# A minibinder against a mixed helical surface of a HEPN protein

A surface that sets acids and bases beside hydrocarbon poses a difficult problem for a binder, which must cover the nonpolar groups while compensating any polar group it deprives of water. A largely helical site on a HEPN domain-containing protein from Bacillota presented this problem to a 68-residue minibinder. All structures and binding outcomes described here came from computation, not measurement.

Target sequence: MPTIDELKYLSERRLEAANILSDNNIHDIAYHDSGYIIELGLKAVICKQLEETHYPEHESQYRTHHFDSLVSHAGLSKELAKKKARDRDFMKNWSIATKWSVALRYKPIGKDEESISTSFLNAVKSDRGGVLPWIKSHW

Starting binder: GEEFFRKFGFDPKLAKRAIEALYKAAKDKKTFRELLKEVVETFYEMSGGREKPSDEEIEKFADEFEKQ

In silico complex, binder last:
């Protein structure tokens, strides 16, 4: 079971993999991989908030893939609302990122896979209101 | 090589493209193996969670892949 530091490391390793896959036009894999960047990053904050060494997967409320639920478990709901209100780029990127739900994650991307995948990855990593930089500010 | 993909239900063409891209981009063998583990996790999720390769099986695949 991963520690806080391992969760952070895995999030960043997933980002590296997603970038390589996207650069090589392997967009369906890059897209599916990209959502784990956010999930793992938020799980690190949750472990920190709970003062737990390992993620509490035995409890059903912590087995969710919904990023709003993970943010709530991380104690960041008010911070999320403030960030969305004050940073228009972040609000847009968060909206894009939350479309990566469990149901959508398992569906074929279809003919727009490059556009959907690259837009999602940019929403995650962007220096201008990216979701991962915001998560990292709470690590 | 391809026997690993068949055993775990990975699309052989897609998996080969992804792994070759990781190998070319990785700065060293350690980084390649770390990236390989992450992408194998993605393939496992895409397969519906049939059977997940062990770390040992992934390392053996990497050993064989690197000999090419």
């Amino acid at each position: 079971m991963p520690t806080i530091d391992e969760l952070k490391y895995l999030s960043e390793r997933r980002l590296e993999a997603a970038n390589i896959l996207s650069d090589n036009n392997i967009h369906d894999i890059a897209y599916h991989d990209s959502g784990y960047i956010i999930e793992l990053g938020l799980k690190a904050v949750i472990c920190k908030q709970l003062e737990e060494t390992h993620y509490p997967e035995h409890e059903s409320q912590y087995r969710t893939h919904h990023f709003d639920s993970l943010v709530s478990h991380a104690g960041l709901s008010k911070e999320l609302a403030k960030k969305k209100a004050r940073d228009r780029d972040f609000m847009k990127n968060w909206s894009i990122a939350t479309k990566w739900s469990v149901a959508l994650r398992y569906k074929p991307i279809g003919k727009d896979e490059e556009s959907i995948s690259t837009s999602f990855l940019n929403a995650v990593k962007s220096d201008r209101g990216g979701v991962l930089p915001w998560i990292k500010s709470h690590w | 090589g391809e026997e690993f993909f068949r055993k775990f239900g990975f699309d052989p063409k897609l998996a080969k493209r992804a792994i070759e891209a990781l190998y070319k981009a990785a700065k060293d063998k350690k980084t390649f193996r770390e990236l390989l583990k992450e992408v194998v996790e993605t393939f496992y999720e895409m397969s519906g969670g049939r059977e997940k390769p062990s770390d040992e099986e992934i390392e053996k695949f990497a050993d064989e892949f690197e000999k090419q």

The binder's second helix lay against target residues I20, N24, I26 and I29, while its third ran from the target's Y9 past R13 and R14 to H32, D33 and Y36. Each design mutated the binder and was compared with the parent sequence, the best found up to that point.

## The polar rim and the helix contact faces

When T to E at position 31 was modeled, the complex was destabilized. The binder's threonine had only grazed target R13 and E16. Glutamate placed a negative charge near E16, suggesting repulsion, and binder E41 also lost contact with target R14.

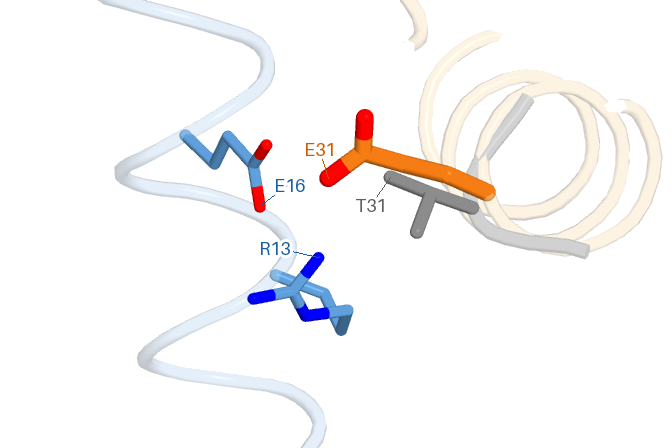
T to E at position 31 near R13 and E16, with the old side chain gray, the new one orange and target residues blue. In every panel, a dashed line is a polar contact in that particular model; only those that persist from model to model count as bonds in the text.

With V to Y at position 39, the predicted verdict was severe impairment. Valine had made slight contact with target A17 and L21. The mutant could not be placed reliably, so a lack of room for the aromatic ring was only a conjecture.

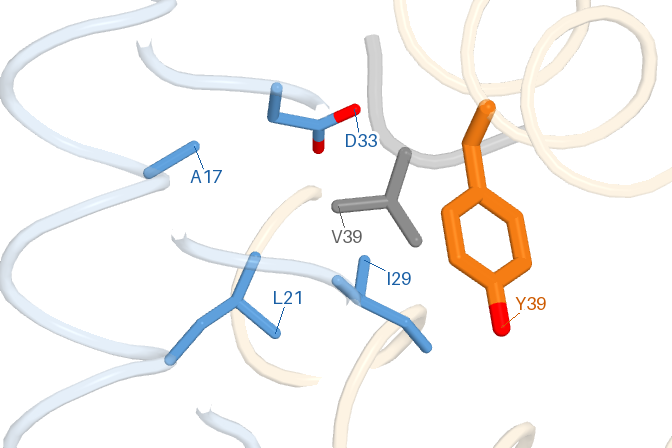
V to Y at position 39, with target A17, L21, I29 and D33.

Due to A to E at position 18, the predicted interaction was greatly undermined. Alanine had sat at the edge of target L21, I26 and I29. Again no dependable binding geometry emerged, though a larger, charged side chain would plausibly suit those nonpolar neighbors poorly.

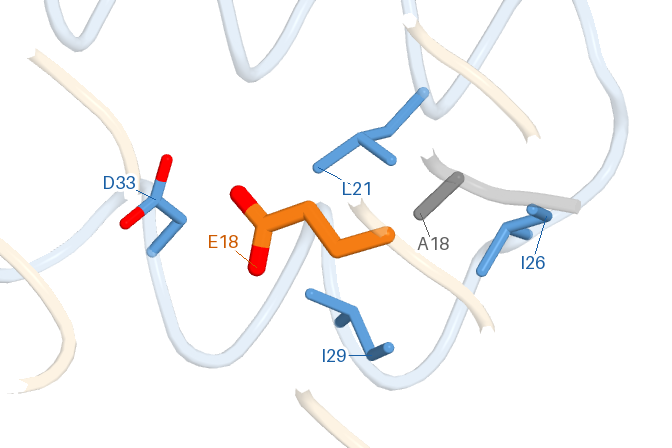
A to E at position 18, with target L21, I26 and I29.

When T to N at position 42 was modeled, the complex lost stability. Threonine had hydrogen-bonded to target R14 and D33 while resting against H32 and D33. Asparagine kept the D33 bond and added bonds to H32 and the I29 backbone, but gave up R14, as did binder E41. The new bonds apparently did not make up for the loss of threonine's fit.

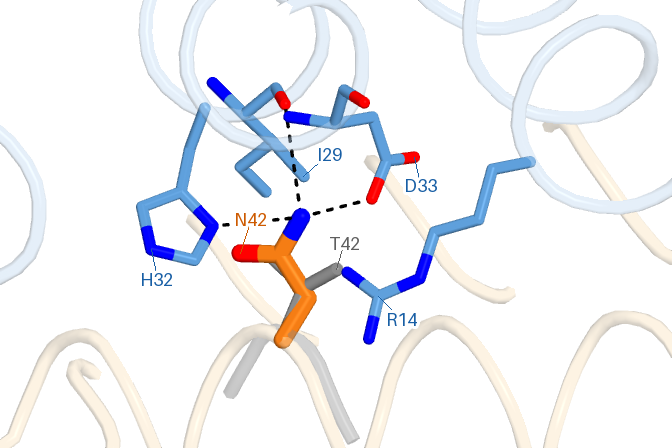
T to N at position 42, with target R14, I29, H32 and D33.

Introducing L to E at position 22 impaired predicted binding. Leucine had covered target I20, whereas glutamate met A17 and formed a salt bridge with R14 as the binder shifted. Binder E34 lost its bonds to target Y9 and R13, and fresh contacts elsewhere seemingly failed to compensate. All mutations so far were discarded.

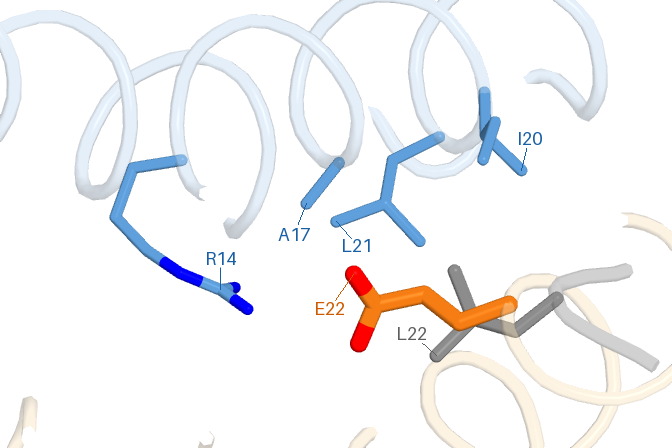
L to E at position 22, with target R14, A17, I20 and L21.

## The arginine pair and the flanking tyrosines

Due to E to D at position 38, the predicted interaction was reinforced. Glutamate had lain against target R13 and R14, pairing its charge with R14. The shorter aspartate paired with R13 and made a backbone hydrogen bond with R14, while binder E41 took up the R14 salt bridge. This sharing of the arginines may have explained the gain, and D38 entered the parent sequence.

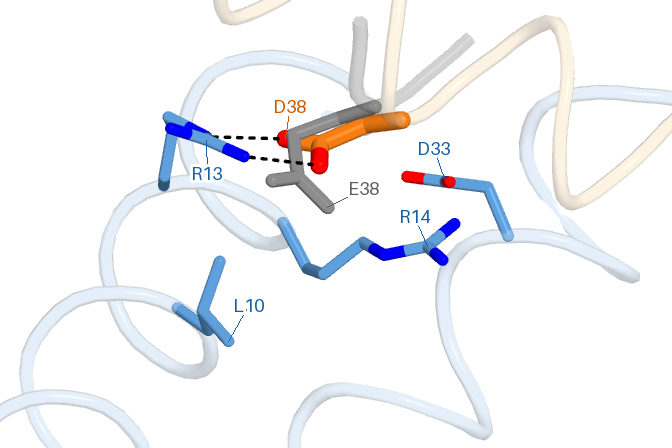
E to D at position 38, with target R13 and R14.

When E to W at position 34 was modeled, the complex was strongly destabilized. Glutamate had supplied a hydrogen bond to target Y9 and a salt bridge to R13. Tryptophan still touched both residues but made neither bond, suggesting that contact alone could not replace the carboxylate.

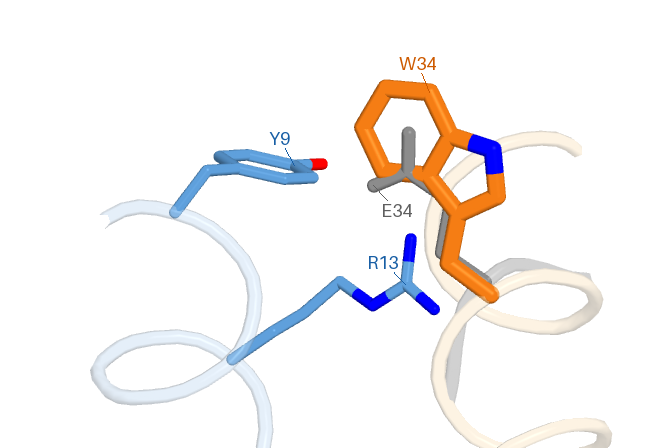
E to W at position 34, with target Y9 and R13.

For E to Y at position 45, the predicted verdict was essentially no change. Both side chains leaned against target Y36, and the aromatic ring brought no evident advantage. The parent sequence kept its glutamate.

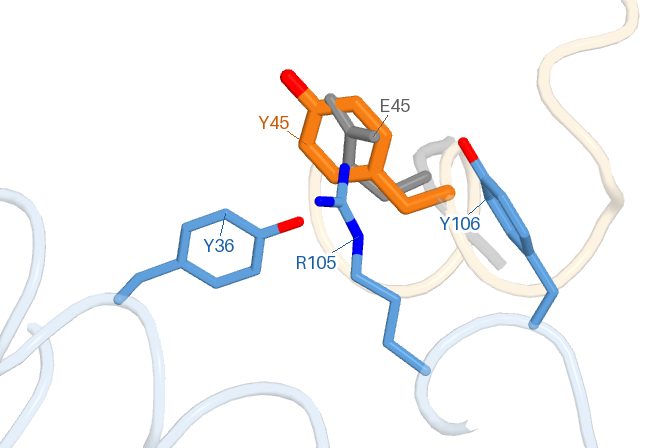
E to Y at position 45, with target Y36, R105 and Y106.

After E to D at position 34, the predicted interaction was largely undisturbed. Aspartate packed less with target Y9 but preserved both the hydrogen bond to it and the R13 salt bridge, while binder R17 gained a bond to the target's N24 backbone. Charge appeared to matter more than length here, and E34 stayed.

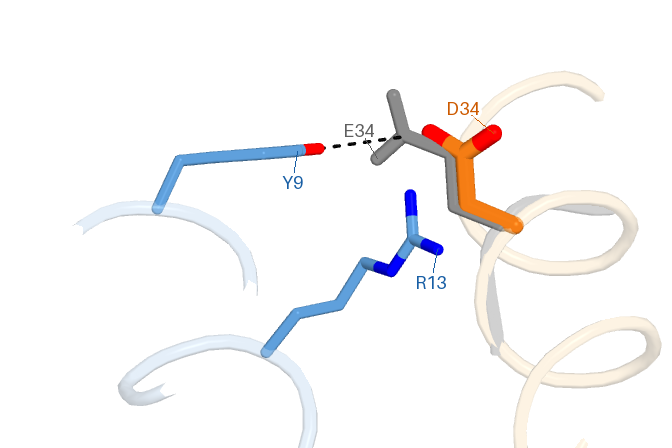
E to D at position 34, with target Y9 and R13.

When E to L at position 34 was modeled, the complex became less stable. Leucine retained only nonpolar contact with target R13, losing the salt bridge and the Y9 hydrogen bond. Like tryptophan, it was rejected, consistent with a preference for an acid at this position.

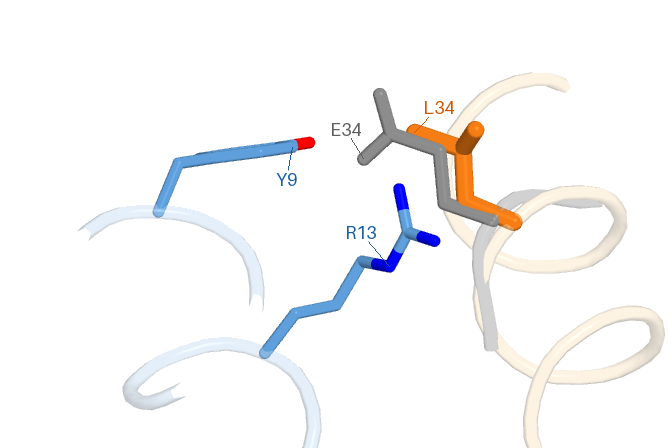
E to L at position 34, with target Y9 and R13.

## The acidic patches and the outer surface

With T to K at position 31, the predicted verdict was improvement. Where threonine had scarcely reached target E16, lysine lay along it and formed a salt bridge. Complementary charge was the likely cause, since glutamate had had the opposite effect. K31 joined D38 in the parent sequence.

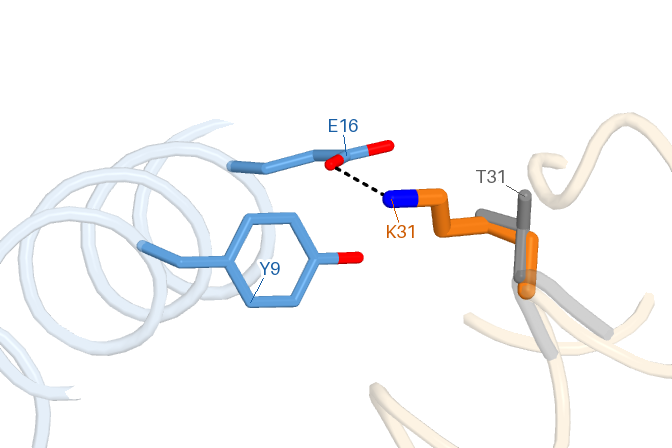
T to K at position 31, with target Y9 and E16.

Due to T to W at position 42, the predicted interaction was undermined. Tryptophan rested on target D28, I29 and H32 but abandoned threonine's hydrogen bonds to R14 and D33. Binder E45 gained hydrogen bonds, yet binder E34, D38 and E41 each lost a bond to the arginines. The bulky ring probably disturbed that network, and it was not retained.

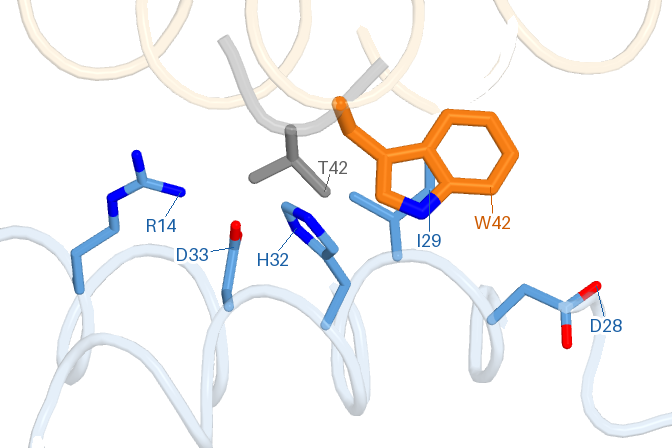
T to W at position 42, with target R14, D28, I29, H32 and D33.

When K to R at position 31 was modeled, the complex was about as stable as before. Arginine preserved the salt bridge to target E16 and added a hydrogen bond to Y9, but also approached the positive R13. These effects may have canceled, and lysine remained.

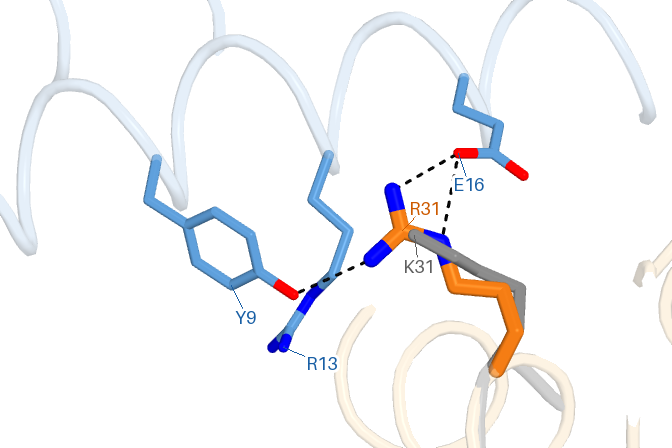
K to R at position 31, with target Y9, R13 and E16.

Introducing K to A at position 67 left predicted binding virtually unchanged. Neither residue, on the binder's fourth helix, made lasting contact with the target, so there was little to gain or lose. The mutation was not adopted.

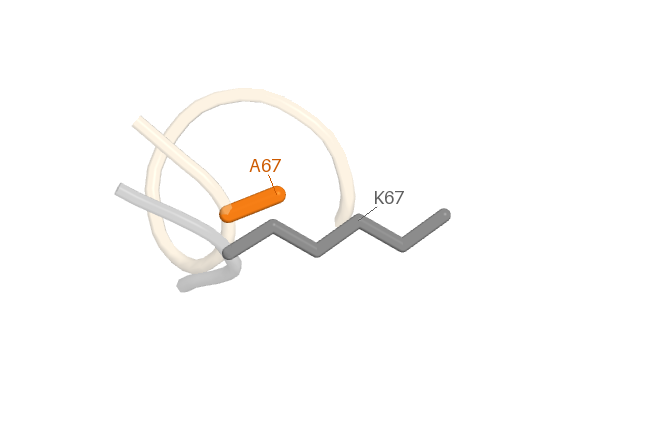
K to A at position 67, with no target residue near enough to be drawn.

Due to K to E at position 31, the predicted interaction was weakened. The salt bridge to target E16 gave way to neighboring negative charges. This supported the electrostatic reading of the position, and K31 was kept.

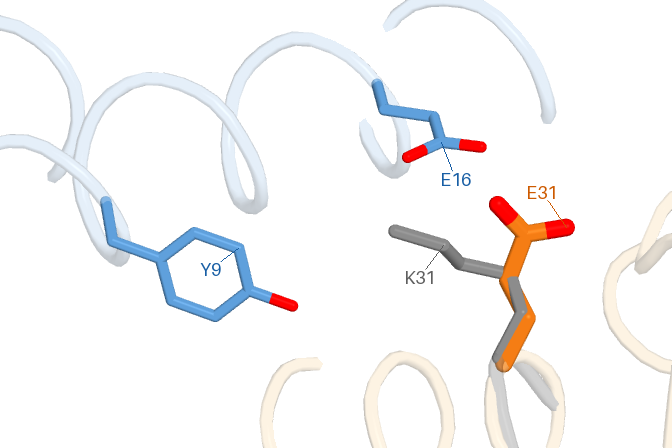
K to E at position 31, with target Y9 and E16.

## The histidine region and its neighbors

When T to N at position 42 was modeled in the parent sequence bearing K31 and D38, the complex was destabilized. This time asparagine kept the hydrogen bonds to target R14 and D33 and added one to H32. However, binder E34 lost its R13 salt bridge, D38 its backbone bond to R14, and M46 its contact with I29. Threonine stayed, its compact, branched shape perhaps better suiting the surrounding contacts.

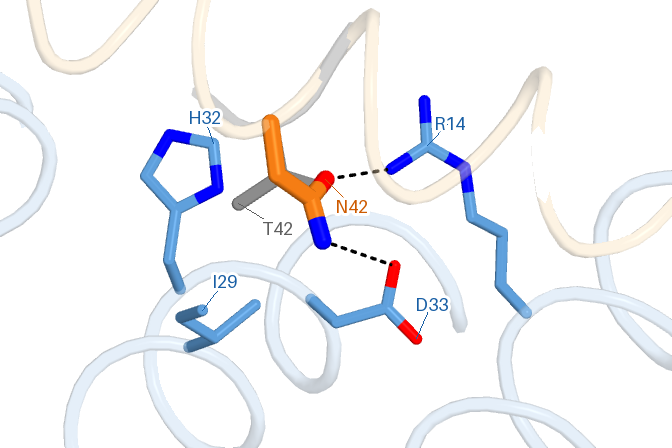
T to N at position 42, with target R14, I29, H32 and D33.

With F to L at position 43 and E to D at position 45 together, the predicted verdict was improvement. Leucine maintained phenylalanine's contact with target I29. Aspartate hydrogen-bonded to target Y36, which glutamate had only brushed in this parent sequence, and binder T42 gained contact with I29. Both mutations were carried forward, though neither had been tested alone and their contributions could not be separated.

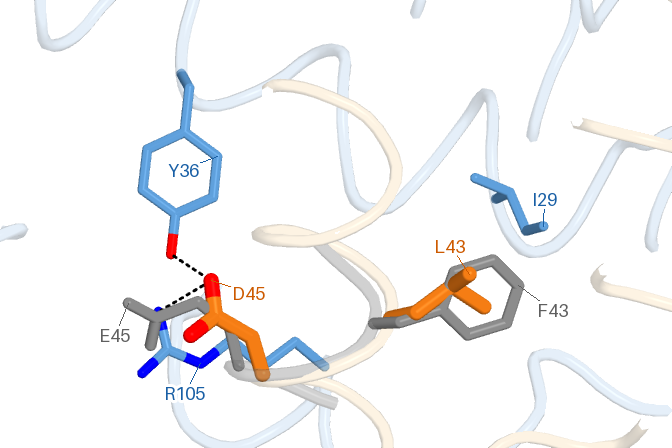
F to L at position 43 and E to D at position 45, with target I29, Y36 and R105.

## The interface as a whole

The best design combined K31, D38, L43 and D45. Its interface was modeled with confidence, and its predicted binding was far better than that of the starting binder.

Final binder: GEEFFRKFGFDPKLAKRAIEALYKAAKDKKKFRELLKDVVETLYDMSGGREKPSDEEIEKFADEFEKQ

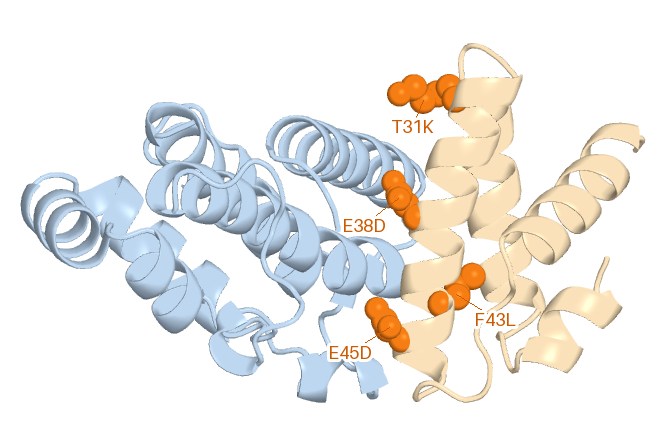
The final complex, with the target pale blue, the binder pale orange and side chains differing from the start as orange spheres.

The predictions favored a binder that matched this surface patch by patch. Its third helix offered a positive side chain at position 31 for target E16, an acid at 34 for Y9 and R13, and a short acid at 38 that worked with binder E41 to engage R13 and R14. Threonine was preferred at 42, bridging target R14 and D33. Binder L43 and D45, favored as a pair, met target I29 and Y36.

Nonpolar contacts completed the modeled interface: binder L22 and A25 covered target I20, A18 met I26, L35 met A17, and L14 and M46 met I29. The predictions argued against an acid at binder positions 18, 22 or 31, tyrosine in place of the compact V39, hydrophobic replacements at 34, and asparagine or tryptophan at 42. A new salt bridge or hydrogen bond tended to be a poor bargain when it displaced the contacts around it.